Q: The target is small ribosomal subunit protein uS8 from the Patescibacteria group: MHSSPILDFLVRIKNAYAVGKKTIKSPSSKTRESIAKLMVKHSYLDNFSVEGKTKKIITLKLSYNDKEPSFTNLKIFSKPGRRIYSPVSSLPWGKTKNSLIIVSTSTGIISHKEAKKQNVGGEIIAEIW

The starting minibinder is: DIKEIEKIVERLMKAVADAQDDLSEEMAKSGDDDSDYEYEISSSLNDAISFLLKIRKILREAQ

Predicted starting complex, target first:
């Protein structure tokens, strides 16, 4: 059993920004598509597309502002063997006002701010900023 | 020359990142479900870029 594919996906995106890639390709999954959708909503990706029939590829278009990466920092909360679950009252506020904390909830993969609005807790996956 | 070493490191990082894209395409073509070696290669390429980024940071600070 390997480490978390989702954490590898996030590290992949962070590294791609640091290298200056415009797009990257990754094996797709429903969870990766949900994270990509959330990142587009928060302007951490320009867009994404999914191709393929049985095994799908997700292509991410990275978002730069005047050659600046949209984010440079990644903090991993949940790891294999150490999952961090939080009720809504204990959800962190983030490192900055623009931080995106990715929370896996019963309603889907959403931001910490959206989880607070929906009054749901969940597994805290990672923070990017 | 430190600048030339930095350029080499950046070319290596780009090549590894491009290889990650190629690996993703190979994983999509495979009729074999969840090959462990392909996932290990993918994870190792992430580690390789992370180490090269650390080296680039040191080289930039030395200039």
């Amino acid at each position: 059993m390997h480490s978390s594919p989702i954490l590898d996906f996030l590290v992949r995106i962070k590294n791609a920004y640091a290298v200056g890639k415009k797009t990257i390709k990754s094996p797709s999954s429903k969870t990766r598509e949900s994270i990509a959708k959330l990142m587009v909503k928060h302007s951490y990706l320009d867009n994404f597309s999914v191709e393929g029939k049985t095994k799908k590829i997700i292509t991410l278009k990275l978002s730069y502002n005047d050659k600046e990466p949209s984010f440079t920092n990644l903090k991993i909360f949940s790891k294999p063997g150490r999952r961090i679950y939080s009720p809504v009252s204990s959800l962190p506020w983030g490192k900055t006002k623009n931080s995106l904390i990715i929370v896996s909830t019963s309603t889907g993969i959403i931001s910490h701010k959206e989880a607070k609005k929906q009054n749901v807790g969940g597994e805290i996956i990672a923070e990017i900023w | 020359d430190i600048k030339e070493i930095e350029k080499i490191v950046e070319r290596l990082m780009k090549a590894v990142a491009d290889a990650q894209d190629d690996l993703s395409e190979e994983m999509a073509k495979s009729g074999d479900d969840d090959s462990d070696y392909e996932y290990e290669i993918s994870s190792s390429l992430n580690d390789a870029i992370s180490f090269l980024l650390k080296i680039r940071k040191i080289l930039r600070e030395a200039q």

A: All structures and binding effects discussed here are computed, not measured.

Q: The first candidate has S30->W and N46->S. Binder S30, in helix 1, grazes target K55. Binder N46, in helix 2, lies against target V11 and R12 and hydrogen-bonds with D8 and N15. What happens?

A: The pair is predicted to weaken binding severely, and the starting design remains the parent, the best so far. No reliable pose emerges. Serine may be too short to replace the asparagine, but the bulky tryptophan could also be responsible.

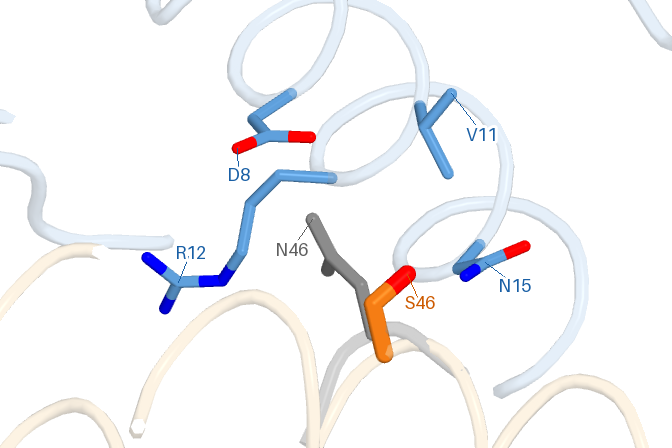
N46->S is overlaid on the parent's pose near target D8, V11, R12 and N15, with the old side chain gray, the new one orange and target residues blue. The close-ups each come from a single predicted structure, whose polar contacts are dashed; a bond that most other predictions lack is treated as absent in the text.

Q: What about Q20->N and D21->N in helix 1? Binder Q20 rests on target R12, while D21 forms salt bridges with target R12 and K21 and hydrogen-bonds to the K25 backbone.

A: This is expected to be a much weaker binder, so the parent stays. Its placement is uncertain. Removing a negative charge between basic target residues is a plausible cause, though the shortened glutamine may contribute.

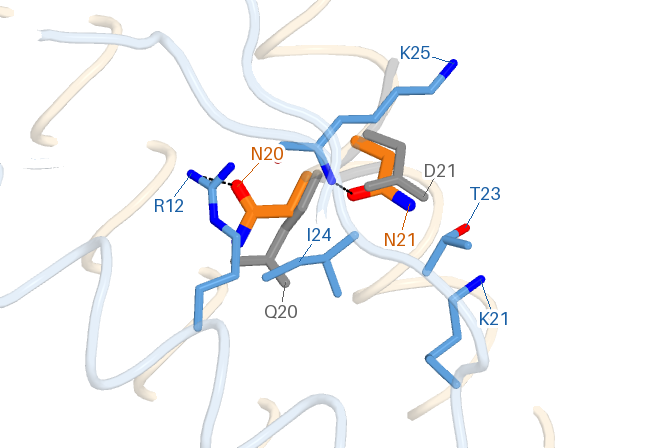
Q20->N and D21->N are shown with target R12, K21 and K25.

Q: Next come S24->R and M27->V. Binder S24 touches target K25 and S26, hydrogen-bonding to the K25 backbone, and M27 leans on target P27.

A: Predicted binding is about the same, and neither mutation is kept. The arginine loses the hydrogen bond but reaches target P27 and I57, while the valine leaves P27 and only brushes K55. Gains and losses may cancel.

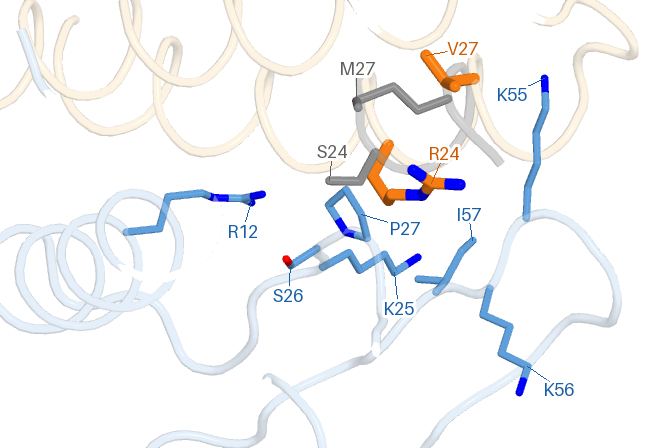
S24->R and M27->V appear beside target K25, S26, P27, K55 and I57.

Q: In helix 2, binder I49 sits against target N15, and R56 hydrogen-bonds to the target A18 backbone. How do I49->L and R56->E fare?

A: The modelled interaction gets weaker, and the parent stands. Leucine adds target V19, but glutamate makes no lasting contact and binder N46 slips off target V11. Glutamate cannot donate a hydrogen bond to a backbone carbonyl as arginine can, which may explain part of the loss.

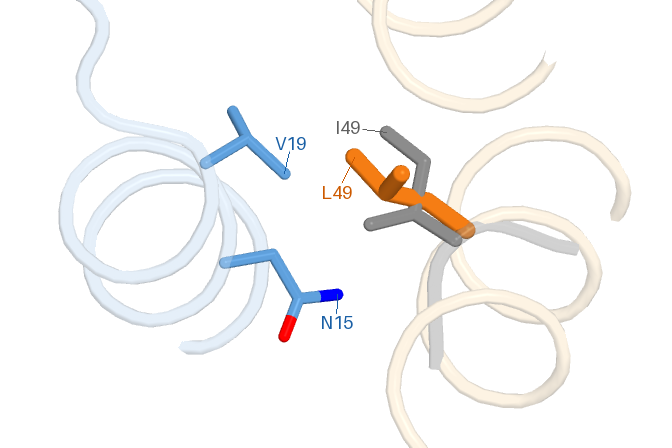
I49->L is shown with target N15 and V19.

Q: Suppose S24->A is paired with S50->I. Binder S24 has that hydrogen bond to target K25, and S50, in helix 2, skims target V11 and N15.

A: Together they are predicted to improve binding, and this candidate becomes the parent. Alanine still meets target K25 and S26 without the hydrogen bond, and isoleucine remains peripheral. The contacts do not explain the gain, though alanine's preference for helices might help.

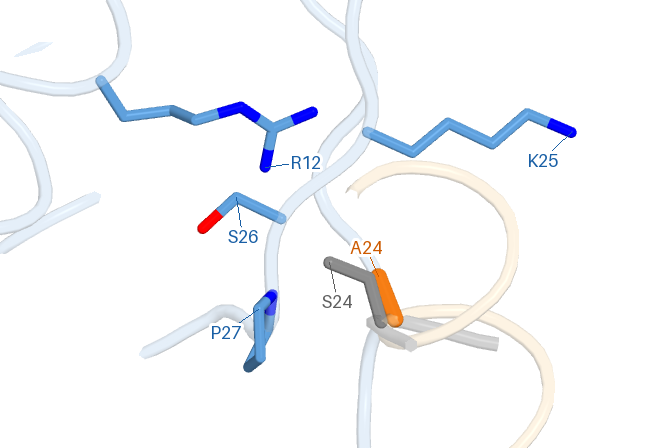
S24->A is shown beside target K25, S26 and P27.

Q: Now take D1->S, D18->N and Y39->L. Binder D1 has no stable contact, and D18, in helix 1, forms a salt bridge with target K21. Y39, in helix 2, covers target S3, S4, P5 and D8, with hydrogen bonds to the serines' backbone.

A: The modelled interaction gets stronger, and all three pass into the new parent. Binder S1 stays free, N18 hydrogen-bonds to target K21, and L39 covers the same patch without hydrogen bonds. Binder S42, S43 and N46 gain hydrogen bonds to target D8. Perhaps the smaller leucine lets helix 2 settle, but its effect is not isolated.

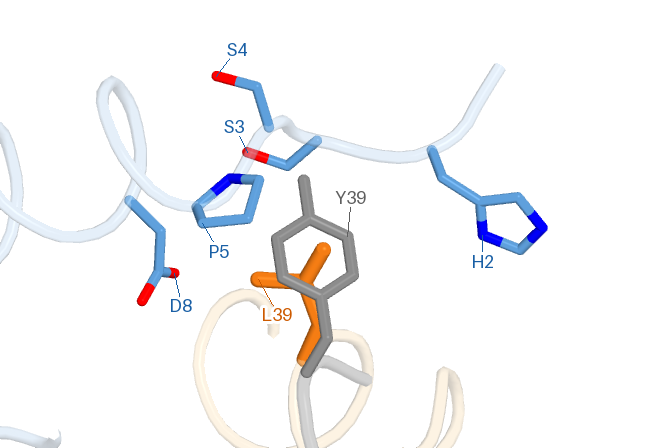
Y39->L is shown against target S3, S4, P5 and D8.

Q: What follows from M13->H and R56->Q? Binder M13, in helix 1, touches target V19, and R56 bonds to the target A18 backbone.

A: They are predicted to impair binding greatly and are dropped. With no dependable pose, any reason is tentative: histidine is a polar partner for valine, and glutamine lacks arginine's reach.

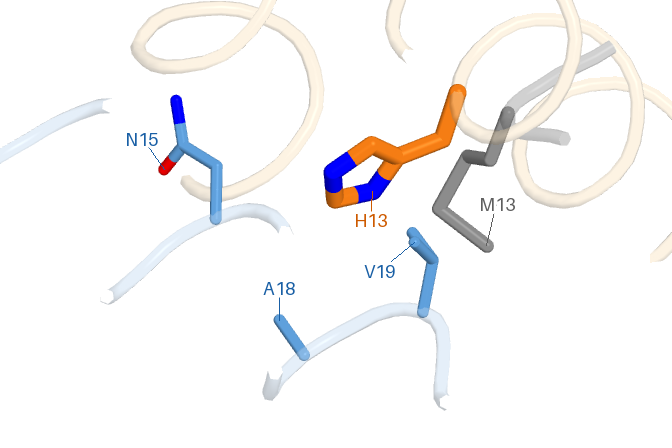
M13->H is shown near target N15, A18 and V19.

Q: Late in helix 1, binder M27 contacts target P27, and A28 contacts target I57. What do M27->F and A28->V do?

A: This candidate is expected to be a stronger binder and takes over as parent. Phenylalanine keeps target P27 and adds K55, including a backbone hydrogen bond, while valine spans K55, K56 and I57. Binder E38 also reaches target P27, and D47 reaches M1. The larger nonpolar groups probably cover the proline ring and lysine stems more fully.

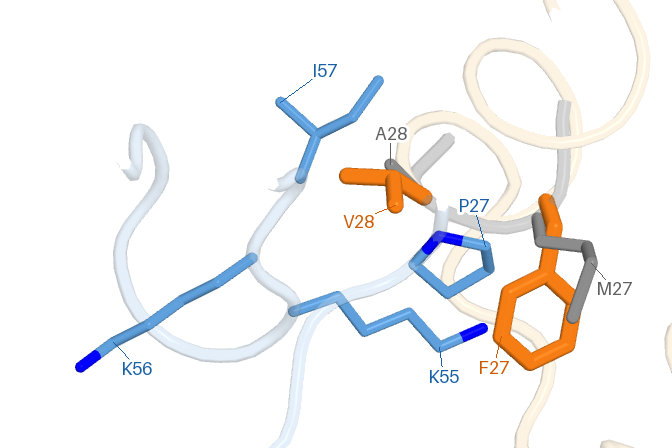
M27->F and A28->V are shown with target P27, K55, K56 and I57.

Q: And F27->I with I49->F? Binder F27 lies on target P27 and K55, and I49 on target N15.

A: That combination is predicted to weaken binding, so the parent is retained. Isoleucine hardly reaches target P27, and binder Q20 loses a hydrogen bond to target R12. Although F49 adds target A18 and V19, this apparently cannot offset the losses, or brings strain of its own.

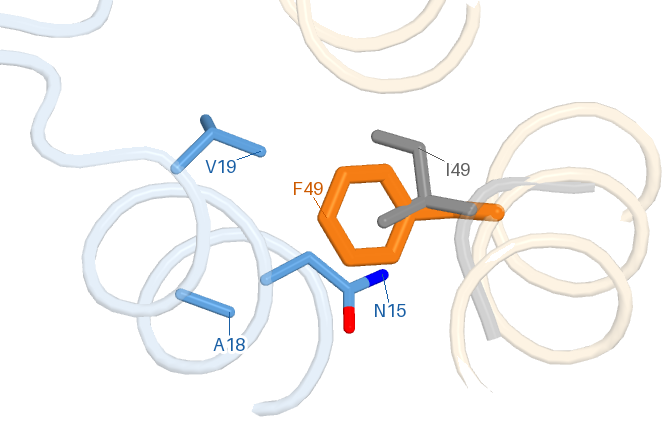
I49->F is shown beside target N15, A18 and V19.

Q: Binder D32, in the loop, makes a backbone hydrogen bond with target K55, and D47, in helix 2, touches target M1. What about D32->I and D47->T?

A: The modelled interaction is essentially unchanged, as is the parent. Both contacts survive, suggesting that neither needs an acidic side chain.

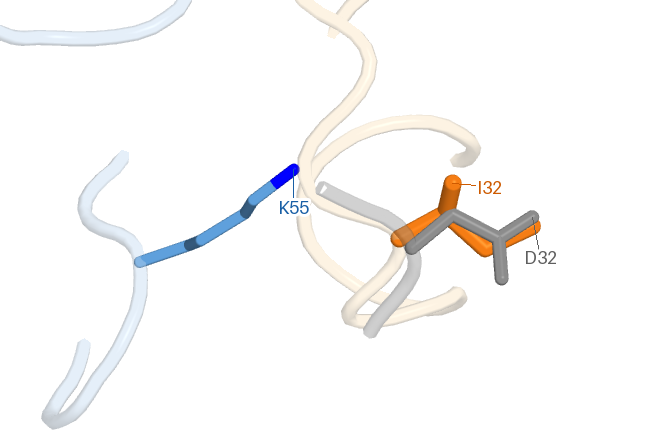
D32->I is shown next to target K55.

Q: Another candidate combines D32->T, at that same link to target K55, with L53->I, where helix 2 meets target A18.

A: Predicted binding holds level, and the candidate is set aside. Both contacts persist, and binder A17 picks up target V19. A similar nonpolar side chain seems to serve equally well against the alanine.

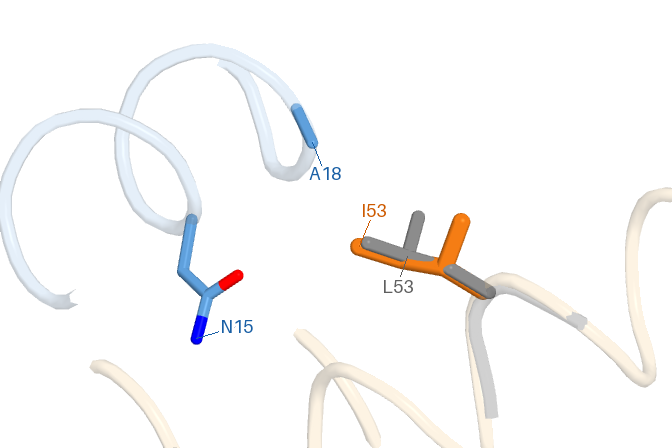
L53->I is shown with target N15 and A18.

Q: Consider E25->N, V28->M and I49->M. Binder E25 forms a salt bridge with target K25 and touches I57, V28 spans target K55 to I57, and I49 meets target N15.

A: The modelled interaction gets far weaker, and none is adopted. The salt bridge disappears, M28 keeps only target I57, and although M49 adds target V19, binder N46 loses a hydrogen bond to N15. Lost charge pairing and a looser fit at the end of helix 1 may both matter.

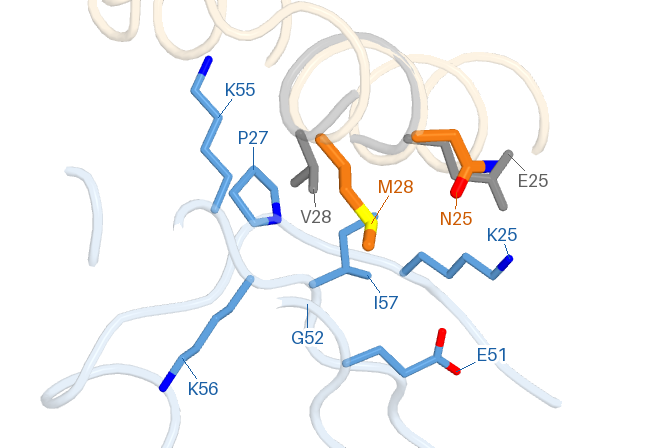
E25->N and V28->M are shown near target K25, K55, K56 and I57.

Q: How about D21->E and A24->Y? Binder D21 bridges target R12 and K21 and bonds to the K25 backbone, while A24 nestles against target K25, S26 and P27.

A: A much weaker binder is expected, leaving the parent in place. Glutamate retains only a contact with target I24. Tyrosine touches target P27 and I57 and hydrogen-bonds to the K56 backbone, but leaves K25 and S26. The charge at 21 is preserved, so disrupted geometry is the likely problem.

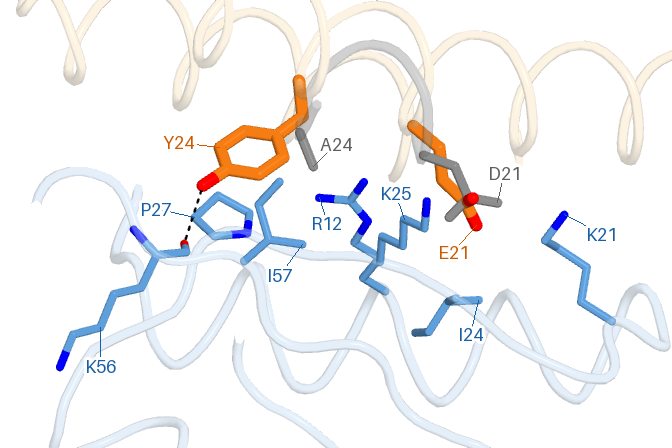
D21->E and A24->Y are shown among target R12, K21, I24, K25, P27, K56 and I57.

Q: What happens with K14->S and D47->T? Binder K14, in helix 1, touches target K21, and D47 touches target M1.

A: There is little predicted difference, and the parent carries on. Serine only skims target V19, threonine loses M1, and binder D34 gains a salt bridge with target K55. The original contacts appear dispensable, unless that bridge compensates.

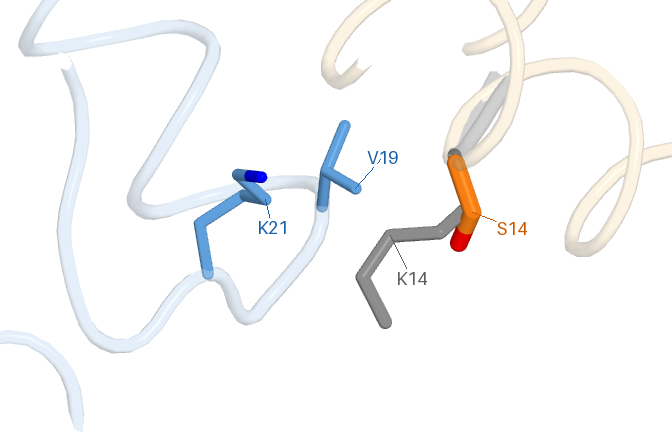
K14->S is shown with target V19 and K21.

Q: Take A24->L with N46->S. Binder A24 faces target K25 to P27, and N46 hydrogen-bonds to target D8 and N15 while touching V11 and R12.

A: These are predicted to impair binding sharply and are discarded. The pose shifts: leucine adds target I57, serine holds only D8, and binder N18 and Q20 lose their hydrogen bonds. Since arginine was tolerated at 24 in an earlier parent, size there is an incomplete explanation, and suspicion falls again on losing N46.

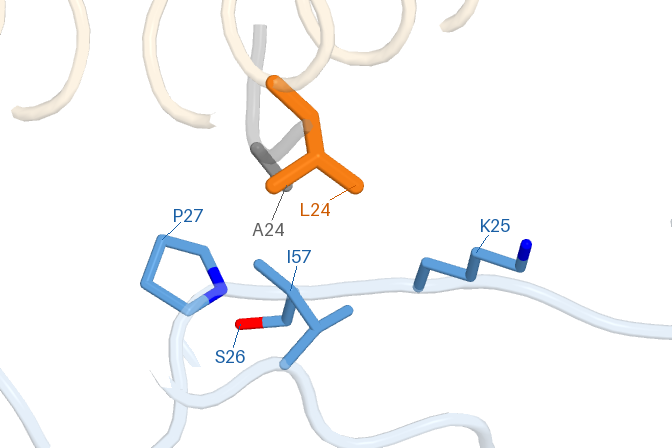
A24->L is shown against target K25, S26, P27 and I57.

Q: Next are E10->N, D32->I and S42->N. Binder E10 has no regular target partner, D32 links to target K55, and S42 hydrogen-bonds to target D8.

A: Predicted binding barely moves, and the parent is kept. N10 stays uninvolved, I32 just grazes target K55, and N42 grazes D8 and R12. Binder S43 and N46 also lose hydrogen bonds to target D8, so those added bonds seem not to be essential.

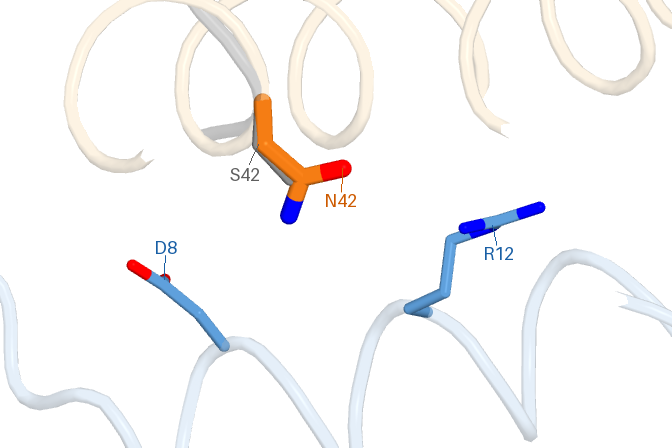
S42->N is shown near target D8 and R12.

Q: What of N46->Y and I49->V? Binder N46 ties together target D8, V11, R12 and N15, and I49 adjoins N15.

A: The pair is predicted to weaken binding greatly and is not carried forward. Tyrosine touches target D8 and V11 without hydrogen bonds, while valine touches V11 and N15. Asparagine's compact amide, able to donate and accept hydrogen bonds, probably suits this site better than either serine or tyrosine, though each came with another mutation.

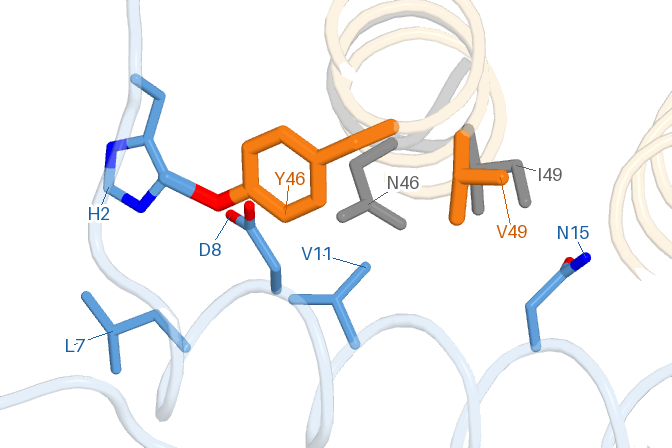
N46->Y and I49->V are shown near target D8, V11 and N15, with the parent overlaid on the new pose.

Q: Binder V16, in helix 1, makes no consistent target contact, and I50 lightly touches target V11 and N15. How do V16->L and I50->T compare?

A: The modelled interaction is about as strong, and the parent remains. Both positions keep their marginal roles. Tolerance of threonine hints that the earlier gain owed more to A24 than to a hydrophobic residue at 50.

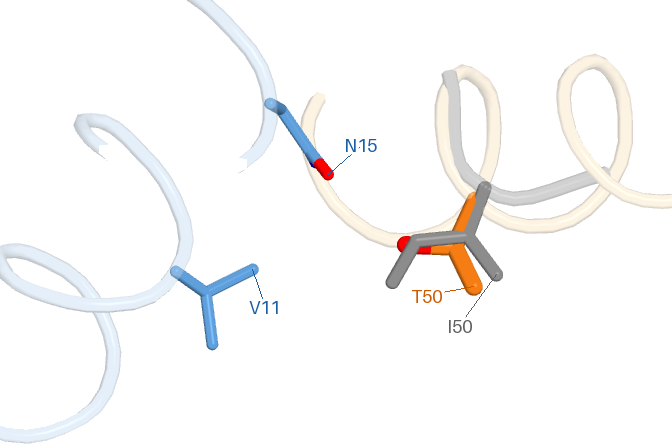
I50->T is shown beside target V11 and N15.

Q: And D21->E with D47->Y? Binder D21 pairs with target R12 and K21 and the K25 backbone, and D47 rests on target M1.

A: This is expected to be a weaker binder and is passed over. Tyrosine has no lasting contact. Glutamate keeps the salt bridge to target K21 but loses R12 and the K25 hydrogen bond, even as binder E38 and S42 engage R12. Losing M1 was tolerated before, so glutamate's extra length is the likelier cause.

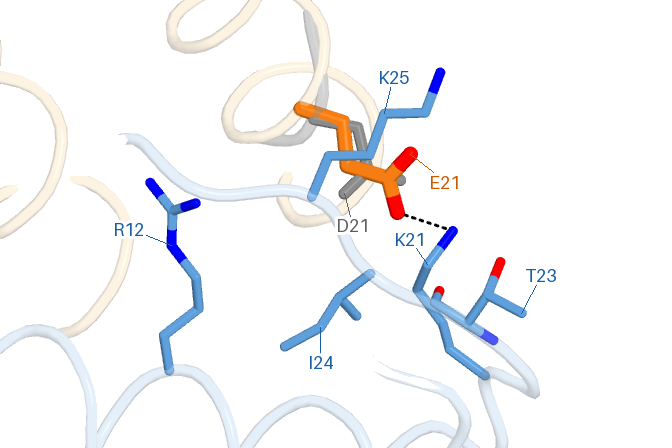
D21->E is shown with target R12, K21, I24 and K25.

Q: Which design is best overall?

A: It is the current parent, carrying D1->S, D18->N, S24->A, M27->F, A28->V, Y39->L and S50->I. It has a confidently modelled interface and is predicted to bind much more strongly than the start: SIKEIEKIVERLMKAVANAQDDLAEEFVKSGDDDSDYELEISSSLNDAIIFLLKIRKILREAQ

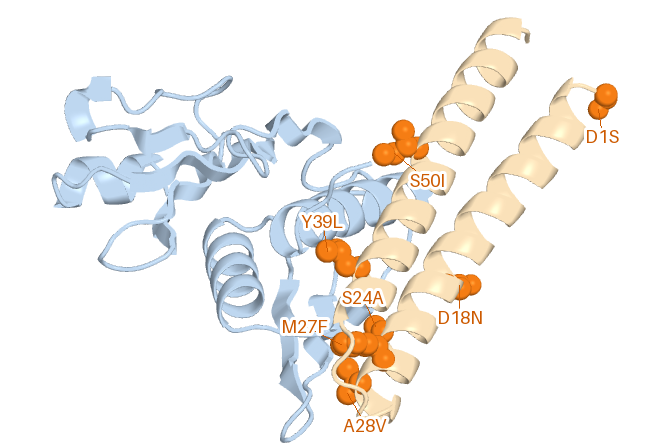
The final complex shows the target in pale blue, the binder in pale orange and the side chains that differ from the start as orange spheres.

Q: What does this target want from a binder?

A: The predictions favor two polar anchors on the binder: a short acid, D21, between target R12 and K21, and an amide, N46, between target D8 and N15. Around target K25, P27 and K55 to I57, they favor small A24, acidic E25, aromatic F27 and compact, nonpolar V28. Binder L39 suits the target's N-terminal patch, while M13, I49, L53 and R56 line the region from target N15 to V19. Binder positions 14, 32, 42, 47 and 50 appear more forgiving.

The predictions argue against neutralizing or lengthening D21, replacing N46, or putting leucine or tyrosine at 24. Every candidate altering binder M13, I49 or R56 also has weaker predicted binding, even when position 49 gains contacts. Because mutations always come in groups, these preferences for individual residues remain inferences.